Student: Here is the target, a bacterial NAD(+)--rifampin ADP-ribosyltransferase: MTGPFLHGTRAAFAPGDLVLPGRPSHFRPERPLMHVYFTTRPEAAAWGAELAAALALEAADPPEARVYEVEPTGPFEDDPNVTDKKFPGNPTRSYRSRAPLRVVGEVSDWPRHSPKELEVMLTGLARLRAQGLDVVYD

And here is the starting nanobody: QVQLVESGGGLVQAGGSLRLSCAASGSIYVISIMGWYRQAPGKERELVAAIAIFDGGTYYADSVKGRFTISRDNAKNTVYLQMNSLKPEDTAVYYCAAKLMLSGLDYWGQGTQVTVSS

Here is the predicted structure of the unmutated complex.
Amino acid sequence: MTGPFLHGTRAAFAPGDLVLPGRPSHFRPERPLMHVYFTTRPEAAAWGAELAAALALEAADPPEARVYEVEPTGPFEDDPNVTDKKFPGNPTRSYRSRAPLRVVGEVSDWPRHSPKELEVMLTGLARLRAQGLDVVYD
Amino acid sequence: QVQLVESGGGLVQAGGSLRLSCAASGSIYVISIMGWYRQAPGKERELVAAIAIFDGGTYYADSVKGRFTISRDNAKNTVYLQMNSLKPEDTAVYYCAAKLMLSGLDYWGQGTQVTVSS
């Protein structure tokens, strides 16, 4: 089993908790996600955590970005939203599962992106959405 | 719109080297992977190398491992393919390709010819 596996989120978990499928999508909140998403790459998990927190900015207190070490509890596959058939070998090392992830513990020292880097990413995602070019495979 | 522009192709003798560049412009902020395909006359197009933009993870086709190196310059939004120990079998049109995060659209460059003479 290749690890450690990491999950970036705005939700708070304790060791032993399960990250369940069915959470609202960050990009289409009206559509529950059928998968849980994880990666072996800390910078990808950081983006997941930072985007999850940033996309909740309409709340009065934005949630904290968090990264957890997790264990998948069932089968998993490559994440089609950040890799695809054109680029086999999964260079992003990103995955999804229909089965829960078990939380091992919170990662306290994970790489943060600068506010400018985050602003650039959010602007790009918003442009895709405004043009109707955002496609979420779940 | 994302635009991909390749450069660096040309004619080189077997054993030589070339460096291909692919500059990305436009709405590039959500590119998750960039890479290189090639297509020789009469053959199917094949993925040669790819790099994950988030953390630099790479992929290489078996036919080029140890000879080709893909790299990225984040400040220039440019991906490079260093091709060493070139063989006549590497002769092809090389295409830059990109995958955008959360997008079903594929982006391709126009291609650059690499010709390796014996």

What is the site like?

Tutor: It includes a target loop from P80 to R93, with charged D84 and K86, aromatic F87 and several prolines. Nearby are the target's R41, helical residues such as W47, M121 and L128, and a loop from L133 to Y137. All structures and binding effects here are computed, not measured. Numbering is sequential along each chain, rather than by an antibody scheme. The starting nanobody, our first working design, has no reliably predicted pose.

Student: Might the S27A variant be expected to bind the target more poorly?

Tutor: No; predicted binding is similar, so the working design stays. The substitution removes a hydroxyl from CDR1, and the alanine makes no consistent contact with the target.

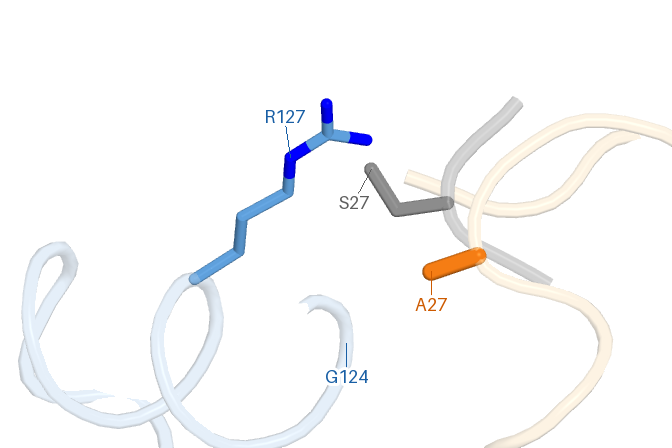
S27A is shown near target G124 and R127, with the old side chain gray, the new one orange and target residues blue. The close-ups each come from a single predicted structure, whose polar contacts are dashed; the text goes by what most predictions agree on, which may be fewer bonds.

Student: Tell me whether I33L/L105H gains or loses affinity.

Tutor: Neither; predicted affinity is about the same, and the pair is dropped. In CDR1, L33 rests against target T83, F87, P91 and T92, while H105 in CDR3 grazes target K86. The uncertain starting pose offers no contacts for comparison.

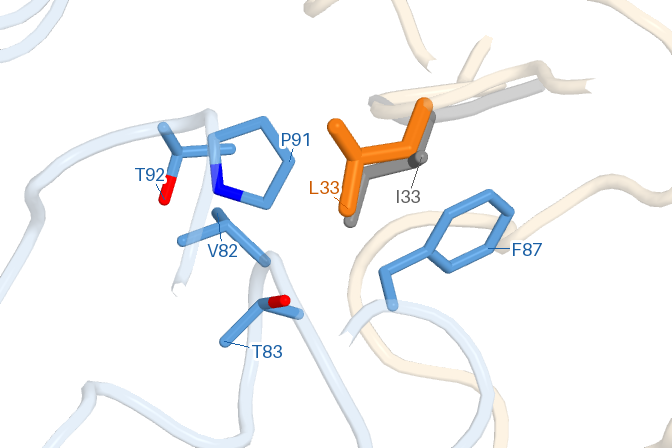
I33L is shown with target V82, T83, F87, P91 and T92.

Student: Is binding gained or reduced with D55N?

Tutor: Reduced, in the prediction, so D55 stays. Asparagine removes a negative charge from CDR2 at similar size, but neither version is placed reliably enough for contacts to explain the loss.

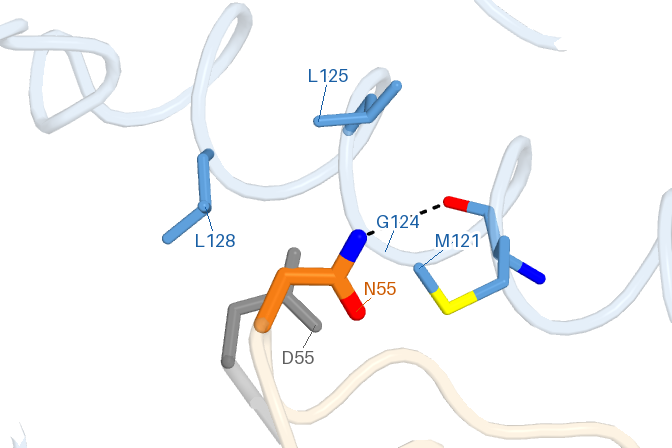
D55N is shown near target M121, G124, L125 and L128, with the old binder laid onto the new pose.

Student: Might Y59H be expected to bind more poorly?

Tutor: No; it is predicted to bind better and becomes the working design. There is now a defined pose, with H59 in CDR2 lying against target P88 and G89 and hydrogen bonding to the P88 backbone. A compact polar ring plausibly suits this exposed backbone.

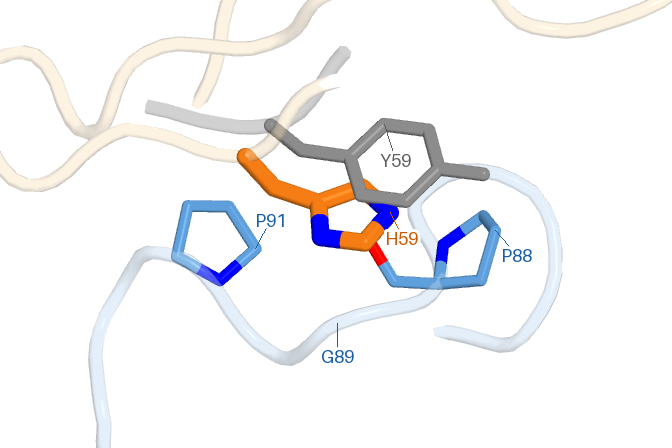
Y59H is shown with target P88, G89 and P91.

Student: Does L102Y gain or lose affinity?

Tutor: It gains predicted affinity and is carried forward. Both residues at this CDR3 position form backbone hydrogen bonds with target N81 and V135. Leucine packs against target N81 and L125, tyrosine against N81 and V136. The ring may fit this surface better, though other contacts shift too: binder A97 meets target K86, while binder D55 and S103 lose hydrogen bonds.

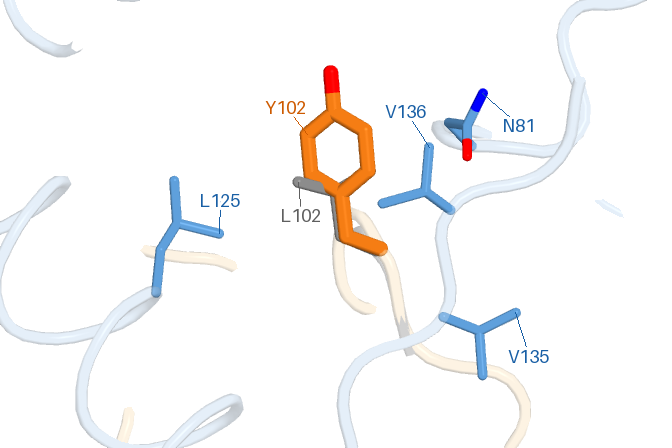
L102Y is shown with target N81, L125, V135 and V136.

Student: Is binding gained or reduced with I33L/G57D?

Tutor: Predicted binding is reduced, and neither is kept. L33 touches the same target residues as isoleucine. In CDR2, D57 packs against target R41 and P91, which glycine only brushes, and forms a salt bridge with R41. However, binder A52 loses contact with target T92, and binder H59 with target G89. This trial cannot separate the two substitutions.

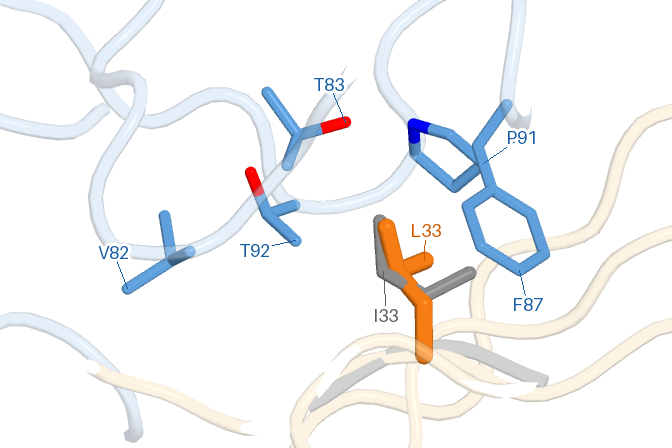
I33L is shown among target V82, T83, F87, P91 and T92.

Student: Might D106E be expected to bind more poorly?

Tutor: Yes, poorer binding is expected, so D106 stays in CDR3. Both acids form a salt bridge with target K86 and sit near the like charge of target D84. Glutamate adds packing against K86 while binder A97 loses it, so the extra length may fit awkwardly around that lysine.

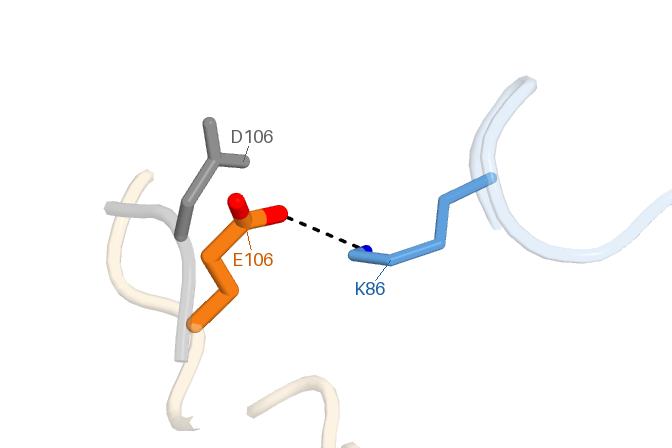
D106E is shown with target K86.

Student: Tell me whether the reversal H59Y gains or loses affinity.

Tutor: Neither; computed affinity hardly moves, and H59 stays. Tyrosine loses the hydrogen bond and only skims target P88 and G89, but binder L47 meets target F87 and binder D55 meets target E43. Histidine's earlier advantage seems to depend on the surrounding sequence.

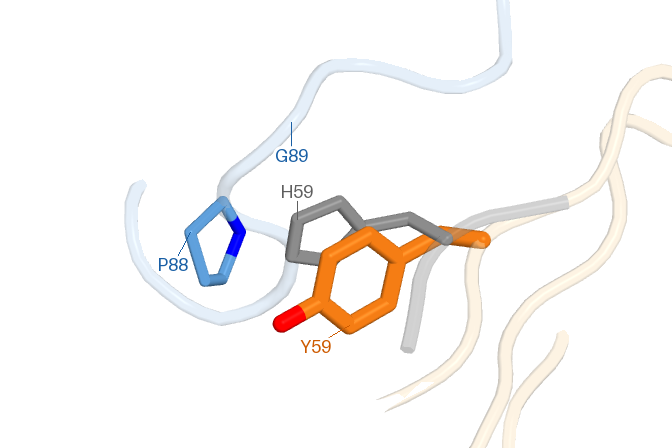
H59Y is shown with target P88 and G89.

Student: Is binding gained or reduced with A97Q/S103M?

Tutor: Greatly reduced, by prediction, so the pair is discarded. In the working design's CDR3, A97 lies against target K86, and S103 lightly touches target L133, V135 and Y137. The variant has no dependable pose. Crowding by either longer side chain is possible.

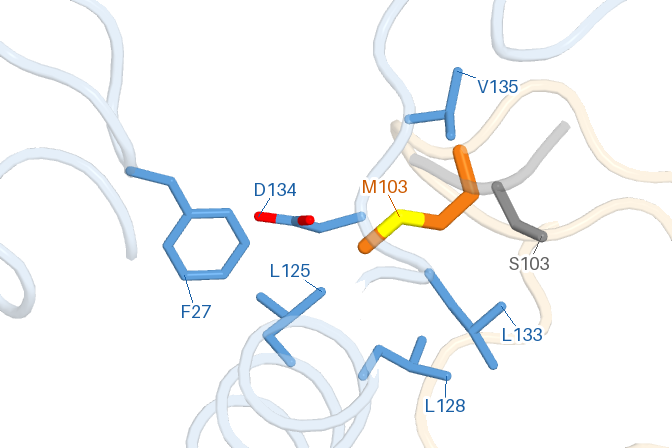
S103M is shown with target F27, L125, L128 and L133 to V135.

Student: Might A52G/L105N be expected to bind more poorly?

Tutor: Yes, poorer binding is expected, and neither is kept. A52 in CDR2 nestles against target P91 and T92, whereas glycine scarcely reaches P91. L105 packs against target L133, which asparagine only grazes. Both remove nonpolar contact, so either could contribute.

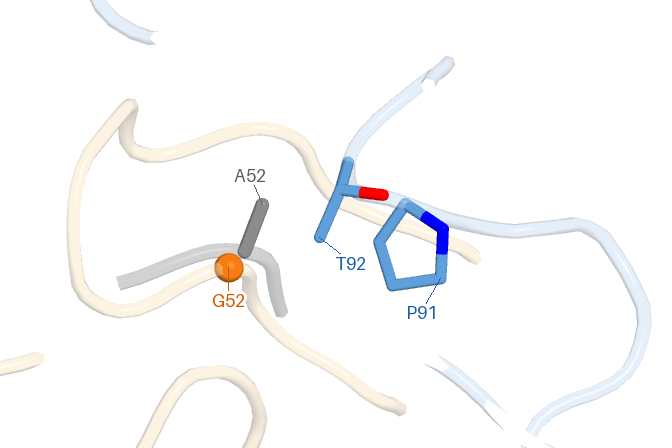
A52G is shown with target P91 and T92.

Student: Does Y102V/Y107F gain or lose affinity?

Tutor: It loses a great deal of predicted affinity and is set aside. Y102 supplies packing and backbone bonds to the target, while binder Y107 has no steady contact; the variant cannot be placed with confidence. I suspect that short, branched valine disturbs the backbone pairing, but the trial does not isolate it.

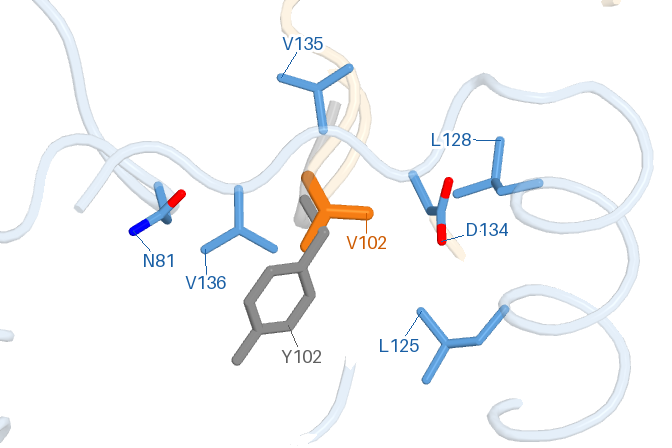
Y102V is shown with target N81, L125, L128 and D134 to V136.

Student: Is binding gained or reduced with D55E/A98S?

Tutor: Gained, in the prediction, and both enter the working design. E55 gives up aspartate's salt bridge with target R41 but still packs there and reaches target A44 and T92. In CDR3, A98 only brushes target K86 and F87, whereas S98 makes a backbone hydrogen bond to K86. Binder A97 loses its K86 contact. The longer reach, the new bond or both may help.

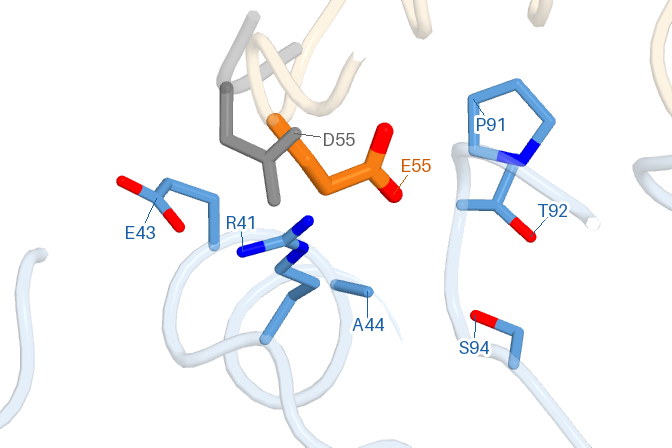
D55E is shown with target R41, E43, A44, P91, T92 and S94.

Student: Might G57D/Y102F be expected to bind more poorly?

Tutor: No; modelled binding is similar, so the working design stands. D57 adds salt bridges with target R41 and R93, without a net gain for the pair. F102 keeps tyrosine's backbone bonds and its packing, here against target F27, N81, L125 and V136. That suggests the ring matters more than the hydroxyl.

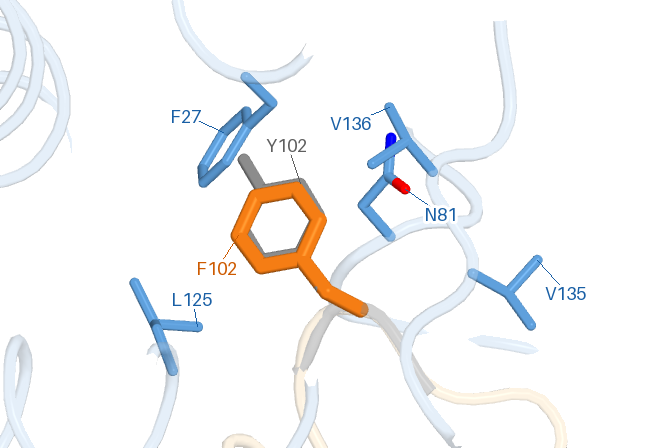
Y102F is shown with target F27, N81, L125, V135 and V136.

Student: Tell me whether E55D/D106S gains or loses affinity.

Tutor: It loses predicted affinity and is dropped. D55 regains its salt bridge with target R41, but S106 offers target K86 only a hydrogen bond in place of a salt bridge. Binder S98 also loses its bond to K86, and binder Y102 its contact with target V136. A looser hold on the lysine may contribute, as may shortening residue 55.

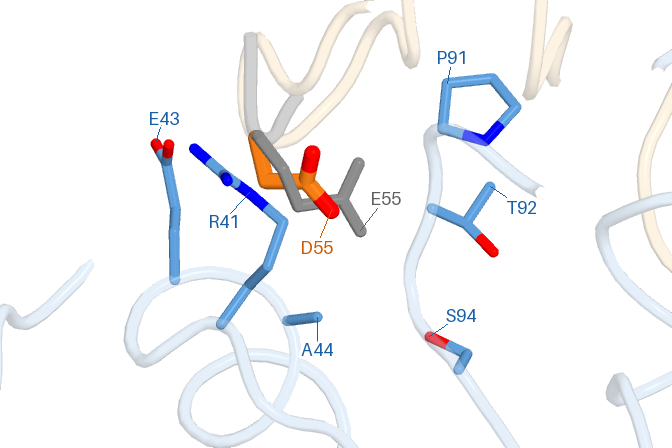
E55D is shown with target R41, E43, A44, P91, T92 and S94.

Student: Is binding gained or reduced with G57D/G104S?

Tutor: Predicted binding is gained, and both are carried forward. D57 turns glycine's faint contact into packing against target R41 and P91, with a salt bridge to R41. S104 in CDR3, like glycine, only skims target V135 and Y137, while binder K99 gains contact with target D84. G57D has now appeared in worse, similar and better pairs, so its salt bridge alone cannot explain the gain.

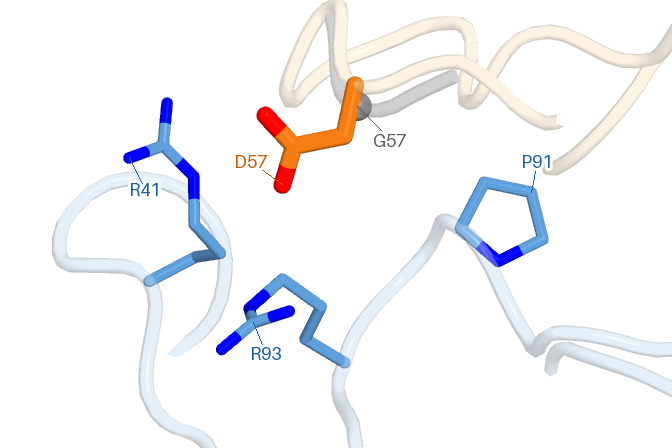
G57D is shown with target R41, P91 and R93.

Student: Might S103K/D106F be expected to bind more poorly?

Tutor: Yes, far poorer binding is expected, and neither is kept. F106 lies against target D84, K86 and F87 but cannot make aspartate's salt bridge. K103 contacts target V135 where serine contacts L128. Backbone bonds from binder S98 to target K86 and binder Y102 to target V135 also disappear. The added packing apparently cannot replace these polar links.

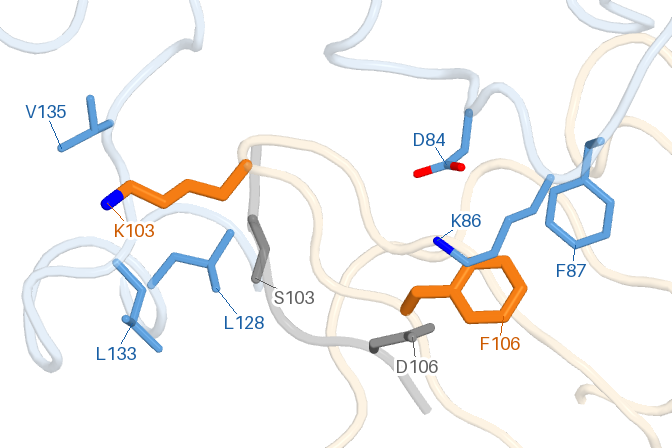
S103K/D106F is shown with target D84, K86, F87, L128, L133 and V135.

Student: Does I28T/A52Q gain or lose affinity?

Tutor: Predicted affinity falls sharply, so the working design stays. I28 in CDR1 barely reaches target G124 and R127, while A52 sits against target P91 and T92. The variant has no trustworthy pose. Glutamine may be too large for alanine's space, though I28T could also contribute.

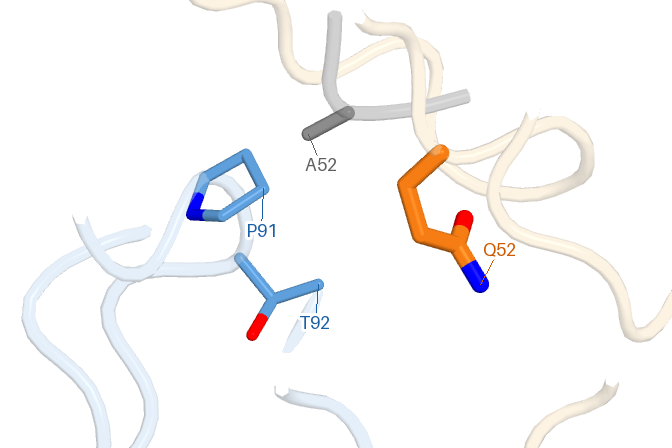
A52Q is shown with target P91 and T92.

Student: Is binding gained or reduced with S103V/S104M?

Tutor: Greatly reduced, by prediction, and the pair is discarded. S103 rests against target L128 and S104 grazes target V135 and Y137, but their replacements leave the pose uncertain. Every trial enlarging residue 103 fares much worse, suggesting limited room, although each includes a second substitution.

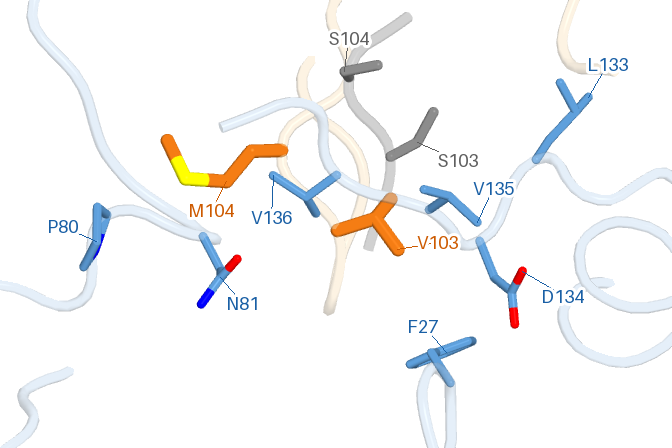
S103V/S104M is shown with target F27, P80, N81 and L133 to V136.

Student: Which design is best overall?

Tutor: The one carrying D55E/G57D/Y59H/A98S/L102Y/G104S, which has a confidently modelled interface and is predicted to bind far better than the start.

Its sequence is: QVQLVESGGGLVQAGGSLRLSCAASGSIYVISIMGWYRQAPGKERELVAAIAIFEGDTHYADSVKGRFTISRDNAKNTVYLQMNSLKPEDTAVYYCASKLMYSSLDYWGQGTQVTVSS

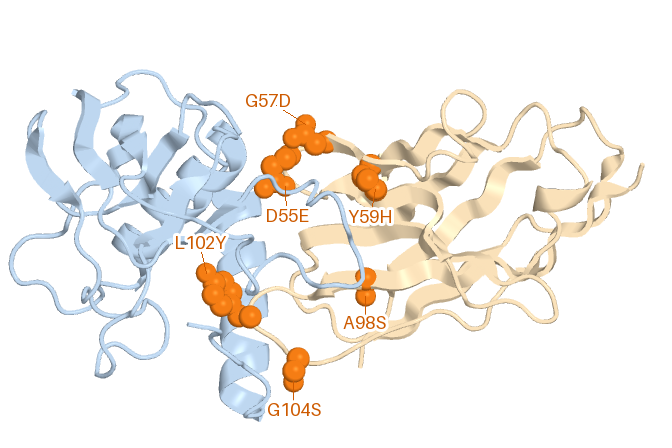
The final complex is shown with the target pale blue, the binder pale orange and side chains that differ from the start as orange spheres.

Student: What does this target want from a binder?

Tutor: The predictions favor a close hold on target K86, with a salt bridge from binder D106, a backbone bond from S98, and packing from framework Y37 and W108. They also favor an aromatic ring at binder position 102, whose backbone pairs with target N81 and V135.

Along target F87 to T92, they favor nonpolar I33 and small A52 in the binder. Binder H59 adds a hydrogen bond, though tyrosine does about as well in one setting. Near target R41, the favored design has acidic E55 and D57, each introduced with a partner. Binder F54 and M101 cover target M121, and binder L105 covers target L133, suggesting a role for hydrophobic side chains, although positions 54 and 101 are never varied.

The predictions argue against lengthening binder D106. With less certainty, because the evidence comes from pairs, they also argue against removing its charge, shrinking or enlarging A52, putting valine at 102, or adding bulk at 103.